Student: The target is the SPOR domain of DamX, a cell division protein from Escherichia coli.

Its sequence: SAPSSHYTLQLSSSSNYDNLNGWAKKENLKNYVVYETTRNGQPWYVLVSGVYASKEEAKKAVSTLPADVQAKNPWAKP

The starting minibinder, 87 residues long: SESLLDALEELDMIAAEVDDDDDFDFAGLVRGAANQADNPADMRRRARRAMRRIIRVASRLIKKASRKKRRKLRRLKRFARRILRRL

In silico complex, binder last:
């Protein structure tokens, strides 16, 4: 990948954009993006939160998220 | 070649498709195994535990599921078993 490695927290994914965006708003997430990708020729959506310089920083940031979000086991991904 | 992490990423998406029907948080189990591990051996142990639980819960849900939901659950279960056999 790129020369620098940045991490984000993947919180959820779905075929339904409104479910992800609605949940993010309900949880009052302050720094999130729902991006579109493709799965089996169909739109697929991924909810991510934040940009972190390292995996350790991303994992630390989990504790700042609402309890319901933490229960989803956010995945620190490059 | 396919790593354990690659397999867990695919299973996360398969699980999310099942979870859209809101019966159980299968994707959360997959993400937990991937994210909470301290080292490769720990990840294998956590993945083993998660796959067994996915298989057990999916087997239970299949008994009461609609035809469409049952197909998704069987796919999830087969993929989890494939991962488990590699561990």
């Amino acid at each position: 990948s790129a020369p620098s490695s940045h991490y984000t927290l993947q919180l959820s994914s779905s075929s339904n954009y409104d479910n992800l965006n609605g949940w993010a708003k309900k949880e009052n997430l302050k720094n999130y993006v729902v991006y579109e990708t493709t799965r089996n020729g169909q739109p697929w959506y991924v909810l991510v939160s934040g940009v972190y310089a390292s995996k350790e920083e991303a994992k630390k940031a989990v504790s700042t998220l609402p309890a319901d979000v933490q229960a989803k086991n956010p995945w620190a991904k490059p | 070649s396919e790593s354990l992490l690659d397999a867990l990423e695919e299973l996360d998406m398969i699980a999310a498709e099942v979870d859209d029907d809101d019966d159980f948080d299968f994707a959360g189990l997959v993400r937990g195994a991937a994210n909470q591990a301290d080292n490769p051996a720990d990840m294998r142990r956590r993945a083993r535990r998660a796959m067994r639980r996915i298989i057990r819960v999916a087997s239970r849900l299949i008994k009461k599921a609609s035809r469409k939901k049952r197909r998704k659950l069987r796919r999830l279960k087969r993929f989890a078993r494939r991962i488990l056999r590699r561990l």

What site does the binder cover?

Tutor: It covers a set of strands and their neighboring loops. The target offers two tryptophans, W44 and W75, a polar stretch from Q10 to N16, and positive residues including R39 and K77. Binder helix 1 runs across Q10, R39 and both tryptophans, while helix 2 meets the target from K72 to A76. All structures and outcomes here are computed predictions, and none has been checked by experiment. Each design is compared with the template, meaning the best one so far.

Student: What does the swap A16S in helix 1 do?

Tutor: Predicted affinity is about the same. Serine keeps alanine's contact with target W44 and adds a hydrogen bond to S13. That bond may only repay the cost of taking a hydroxyl out of water. The template keeps A16.

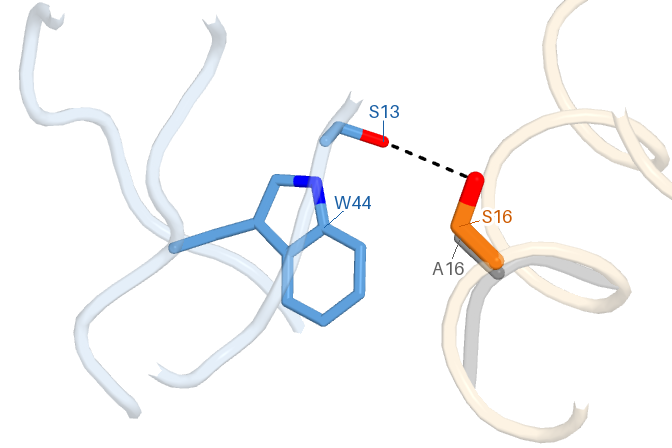
A16S beside target S13 and W44, with the old side chain gray, the new one orange and target residues blue. Dashes in these pictures mark polar contacts in a single prediction; the text follows the consensus of the predictions, so the two can differ.

Student: And R75D, in helix 4?

Tutor: Predicted binding is essentially unchanged, so R75 stays. The arginine sits near target R39, positive beside positive. Aspartate removes that pairing but finds no lasting partner, which suggests the repulsion costs little.

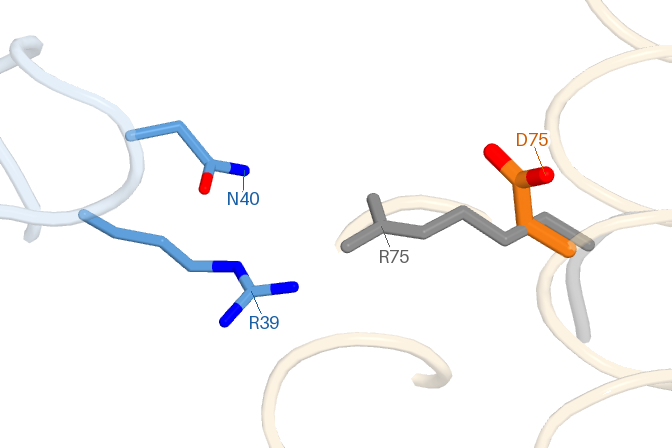
R75D with target R39 and N40.

Student: What about L5E, M13A and K72R together?

Tutor: They perform like the template in silico and are set aside. Binder position 5 only grazes target W75 with either side chain, and position 72 makes no stable contact. Methionine at 13 lies against target R39, while the smaller alanine touches both R39 and W44.

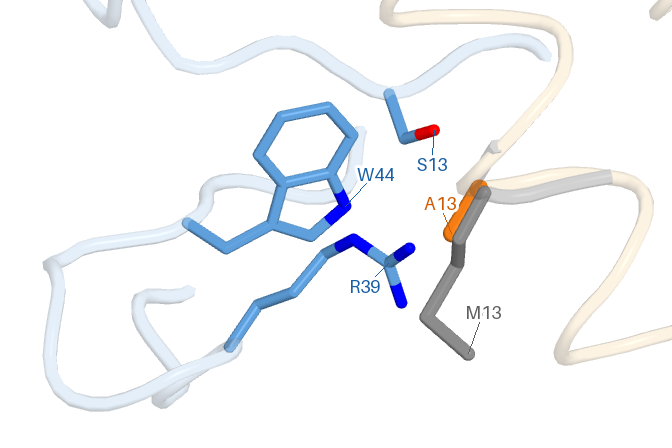
M13A with target S13, R39 and W44.

Student: How does R75Q fare?

Tutor: Predicted affinity holds level, and the template stands. Neutral glutamine brushes target R39 without the like charge. With neither a neutral nor a negative replacement helping, this position seems to matter little.

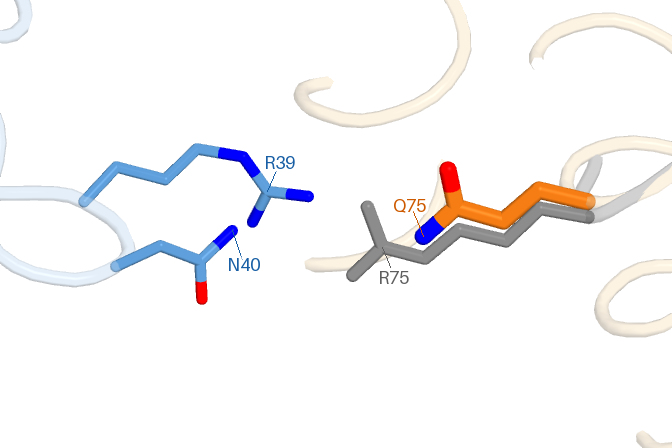
R75Q near target R39 and N40.

Student: What happens with E10D, D12E and D20E?

Tutor: Predicted binding is stronger, and this becomes the template. These helix 1 swaps keep the charge and alter the reach. The shorter D10 loses a salt bridge to target R39. E12 keeps the contacts with target Q10 and W75 and adds a hydrogen bond to S13. Where D20 hardly reaches target S14, E20 hydrogen-bonds to S14 and S15, including the S15 backbone. Glutamate's extra carbon plausibly brings the carboxylates within range of the serines, though the credit cannot be divided among the swaps.

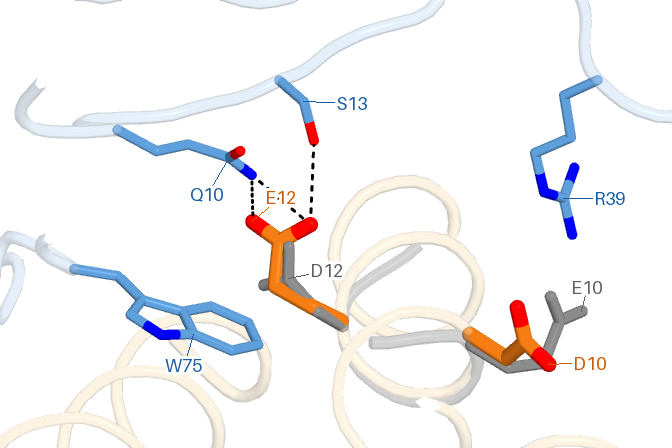
D12E and E10D with target Q10, S13, R39 and W75.

Student: What does M13F do?

Tutor: It leaves predicted affinity about where it is, so M13 remains. Methionine rests on target R39 and W44, whereas the ring settles against S13, W44 and V46, apparently an even trade.

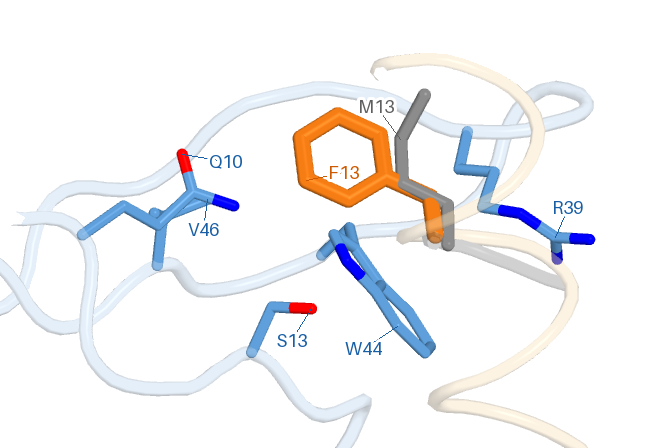
M13F among target Q10, S13, R39, W44 and V46.

Student: And E17F, a helical turn along?

Tutor: It slightly outperforms the template in silico and is carried forward. Glutamate forms a salt bridge with target R39 and touches W44. Phenylalanine gives up the bridge and lies against both. A ring can suit the flat faces of arginine and tryptophan, perhaps a little better than an exposed charge pair does.

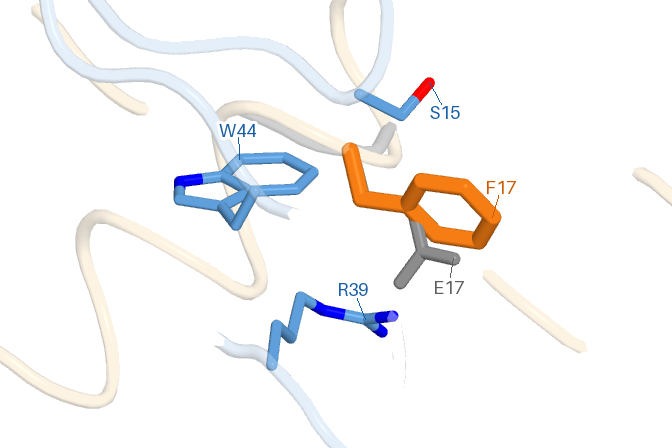
E17F with target S15, R39 and W44.

Student: How about E9D, F17E and E20D?

Tutor: Predicted affinity decreases. In helix 1, D9 keeps E9's salt bridge to target K77 and its contact with W75. E17 regains the bridge to target R39, but D20 loses the hydrogen bonds to S14 and S15. Losing those bonds and the ring is a likely cause, and the template is retained.

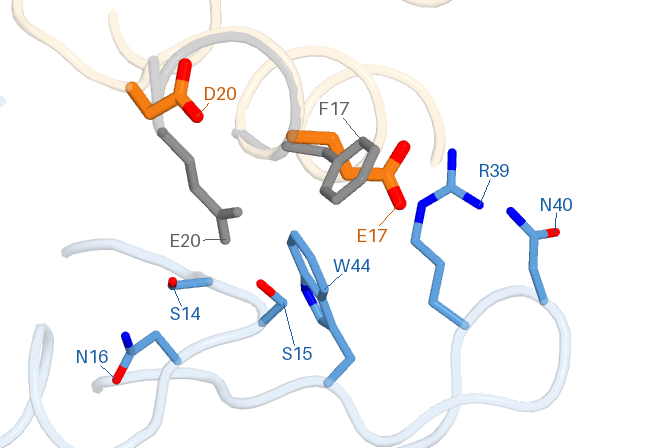
F17E and E20D with target S14, S15, R39 and W44.

Student: What about E9D alone?

Tutor: Predicted binding is much the same, and E9 stays. Aspartate no longer lies along target K77, yet still pairs with its charge and touches W75. That points to positions 17 and 20 as the source of the previous loss.

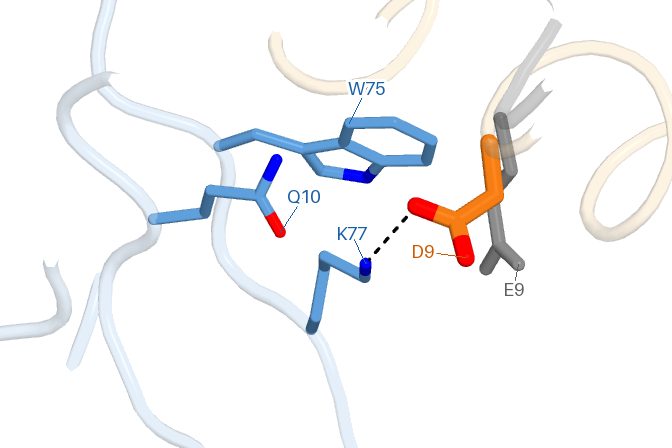
E9D with target Q10, W75 and K77.

Student: What comes of E12N, M13A and E20D?

Tutor: Predicted affinity is far lower, so none is kept. N12 leans on target W75 and lacks E12's hydrogen bonds to Q10 and S13. D20 still bonds to target S14 and S15 but misses the S15 backbone. A13, like methionine, touches target R39 and W44. The thinner polar network may explain the drop, although these swaps are not separated here.

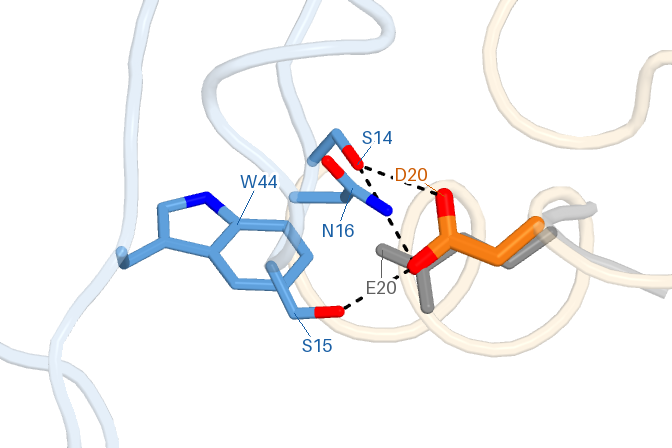
E20D with target S14, S15, N16 and W44.

Student: What does M13F do on the current template?

Tutor: Predicted affinity increases slightly, making this the new template. The ring keeps methionine's contacts with target R39 and W44 and extends to N40. Binder D10 gains a salt bridge to R39, while binder F17 loses contact with that arginine. The same swap is neutral beside E17, where the ring sits differently, so its value appears to depend on its neighbor.

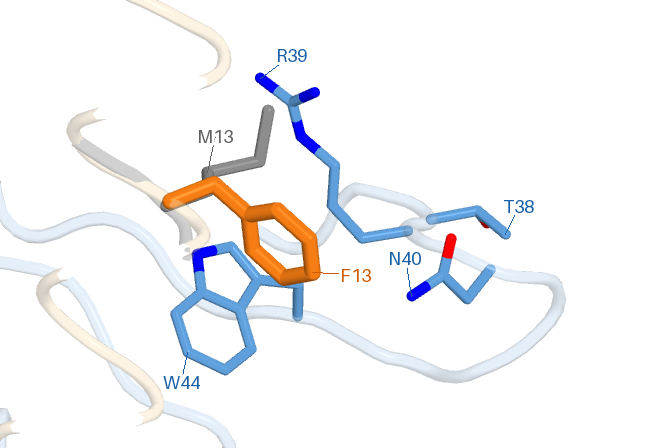
M13F with target T38, R39, N40 and W44.

Student: And E9T?

Tutor: That design underperforms in silico. Glutamate lies along target W75 and K77 and forms a salt bridge with the lysine, while threonine offers only a hydrogen bond to K77. Since the short aspartate is tolerated, the missing charge or tryptophan contact probably matters more than length.

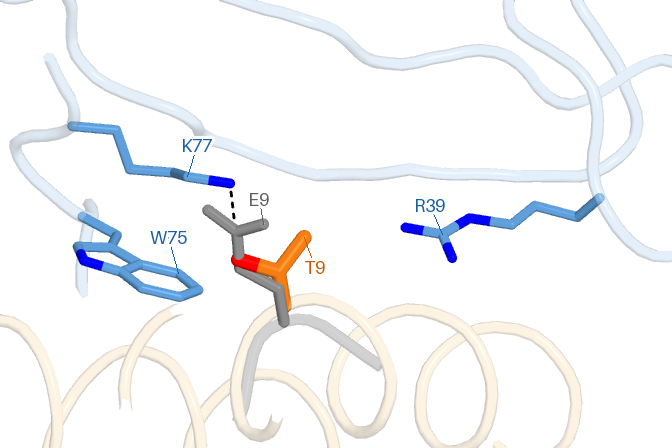
E9T with target R39, W75 and K77.

Student: How do E9W, A34I and A37Q fare?

Tutor: Predicted binding is weaker. W9 touches target W75 but cannot form the salt bridge to K77. In helix 2, A34 sits against target W75, whereas isoleucine only skims it. Loop position 37 stays marginal, grazing target W75 instead of K59. Binder R31 also loses its contact with W75, and E12 its bond to target Q10, so the added bulk may disturb the fit.

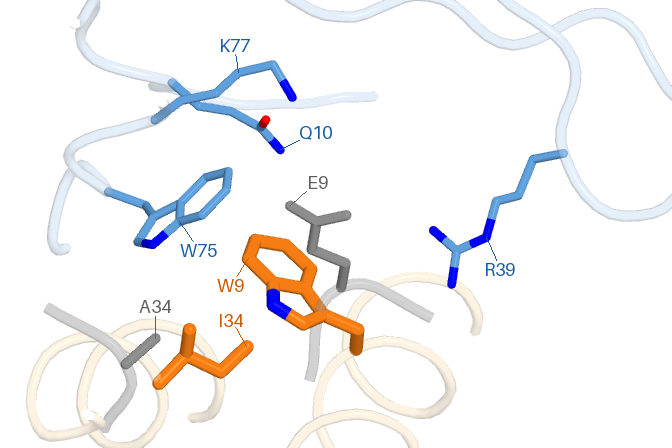
E9W and A34I with target Q10, R39, W75 and K77.

Student: What about E9D now that the template has F13?

Tutor: There is no appreciable change in predicted affinity, and the template keeps E9. Aspartate retains the contact with target W75 and the bridge to K77, and adds a bridge to R39. Either acid seems to serve, and an extra charge pair need not bring a gain.

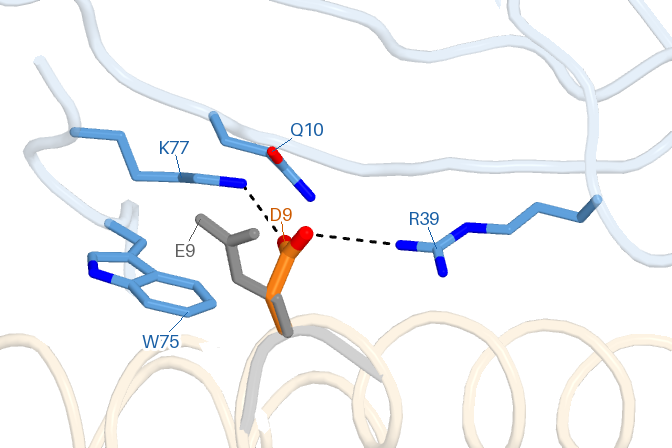
E9D with target Q10, R39, W75 and K77.

Student: What happens with F13R, E20Y and G28D?

Tutor: The design underperforms by a wide margin in silico. The binder cannot be placed reliably, so only the old contacts offer clues. Arginine would put a positive charge where F13 meets target R39, and tyrosine would replace the carboxylate that bonds to S14 and S15. Binder G28, in helix 2, bonds through its backbone to target N73 and may have little room for a side chain.

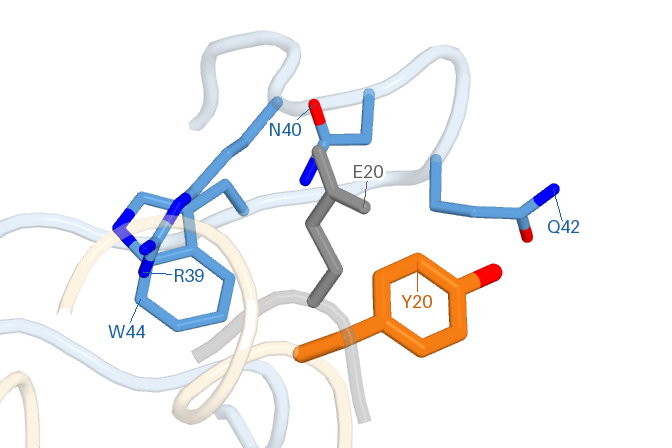
E20Y, with the old binder laid onto the new pose, beside target R39, N40, Q42 and W44.

Student: And F13A?

Tutor: Predicted binding is slightly weaker. Alanine still touches target R39 and W44 but falls short of N40. This fits a modest contribution from the ring at a fairly tolerant position.

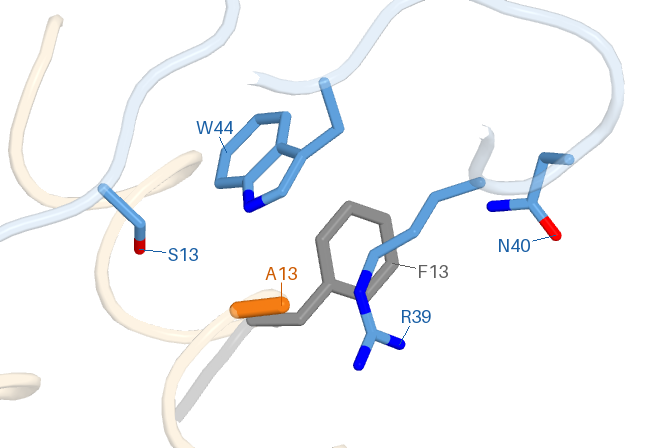
F13A with target S13, R39, N40 and W44.

Student: What does E12M do?

Tutor: It lowers predicted affinity. Methionine has similar reach and rests against target W75, but the hydrogen bonds to Q10 and S13 disappear. Further along the helix, A16 loses target W44 and E20 loses the S15 backbone. This single swap suggests that position 12 needs its polar tip, and that length alone is not enough.

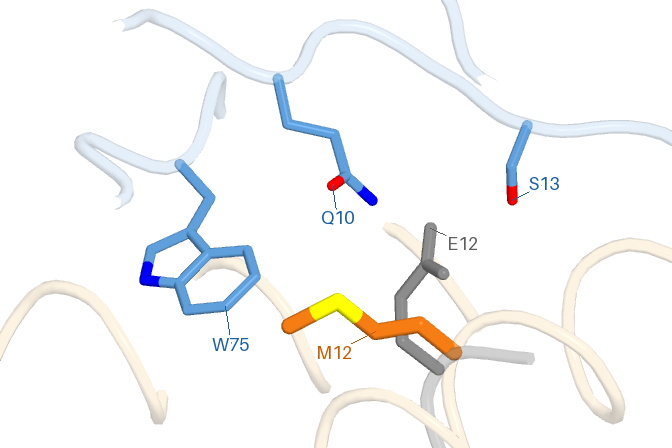
E12M with target Q10, S13 and W75.

Student: How about E12A, F13A and E20D?

Tutor: Predicted affinity decreases sharply, and no dependable bound arrangement emerges. The swaps remove the group that bonds to target Q10 and S13, take the ring off R39, N40 and W44, and shorten the acid facing S14 and S15. F13A alone costs little, so the other swaps, or the combination, probably account for most of the loss.

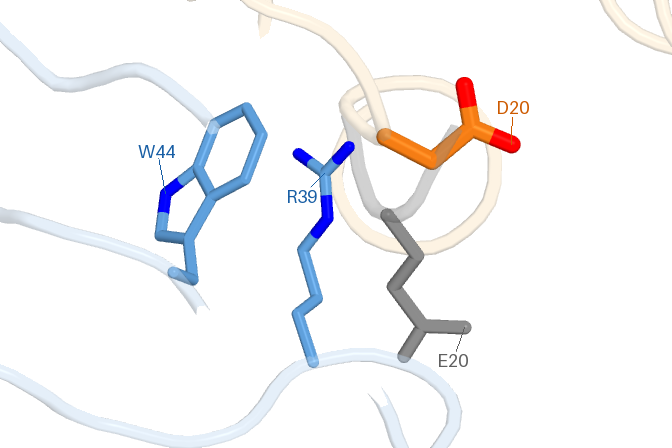
E20D, with the old binder overlaid on the new pose, near target R39 and W44.

Student: And G32N, A37Q and R75Q?

Tutor: Predicted binding is much weaker, with the binder's placement uncertain. In the template these positions only brush target N73, K59 and N40, respectively, so the contacts do not explain it. Asparagine might crowd helix 2 where glycine allows a close approach, but that is a guess.

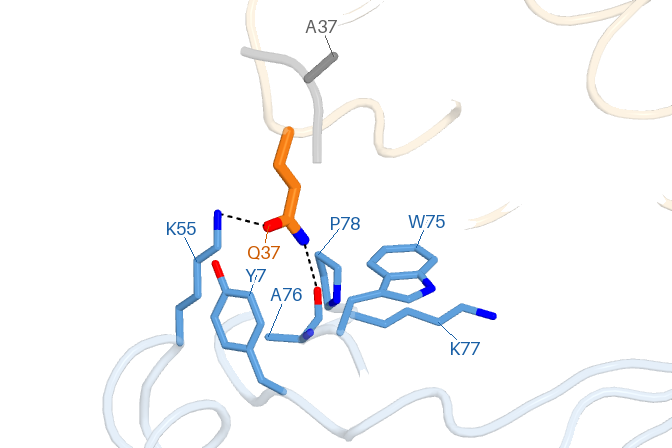
A37Q, with the old binder laid onto the new pose, near target Y7, K55, W75, A76, K77 and P78.

Student: Which design is best overall?

Tutor: The one carrying E10D, D12E, M13F, E17F and D20E. It far outperforms the starting design in silico, and its interface is predicted with confidence.

Its sequence: SESLLDALEDLEFIAAFVDEDDDFDFAGLVRGAANQADNPADMRRRARRAMRRIIRVASRLIKKASRKKRRKLRRLKRFARRILRRL

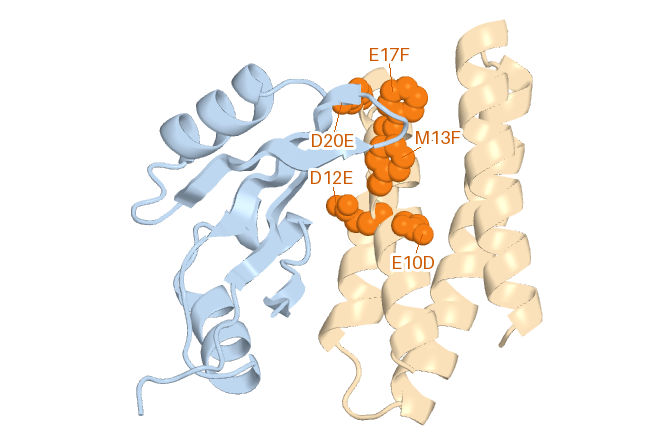
The whole final complex, with the target pale blue, the binder pale orange and side chains that differ from the start as orange spheres.

Student: So what does this target want from a binder?

Tutor: The predictions favor a helix with acids flanking an aromatic patch. Glutamates at binder positions 12 and 20 reach the target's polar stretch, the first at Q10 and S13, the second at S14 and S15. Position 9 suits either acid, paired with target K77, and D10 can pair with target R39. Phenylalanines at 13 and 17 each add a little around target W44, with F13 helping only once F17 is present, and a small residue fits at 16.

On helix 2, the favored design keeps G28, R31, A34 and N35 against the target from K72 to A76, though no single swap establishes their separate worth.

The predictions argue against removing the acid at 9 or the hydrogen bonding at 12. On the less direct evidence of combined swaps, they also disfavor shortening E20 and enlarging the small residues at 28, 32 and 34.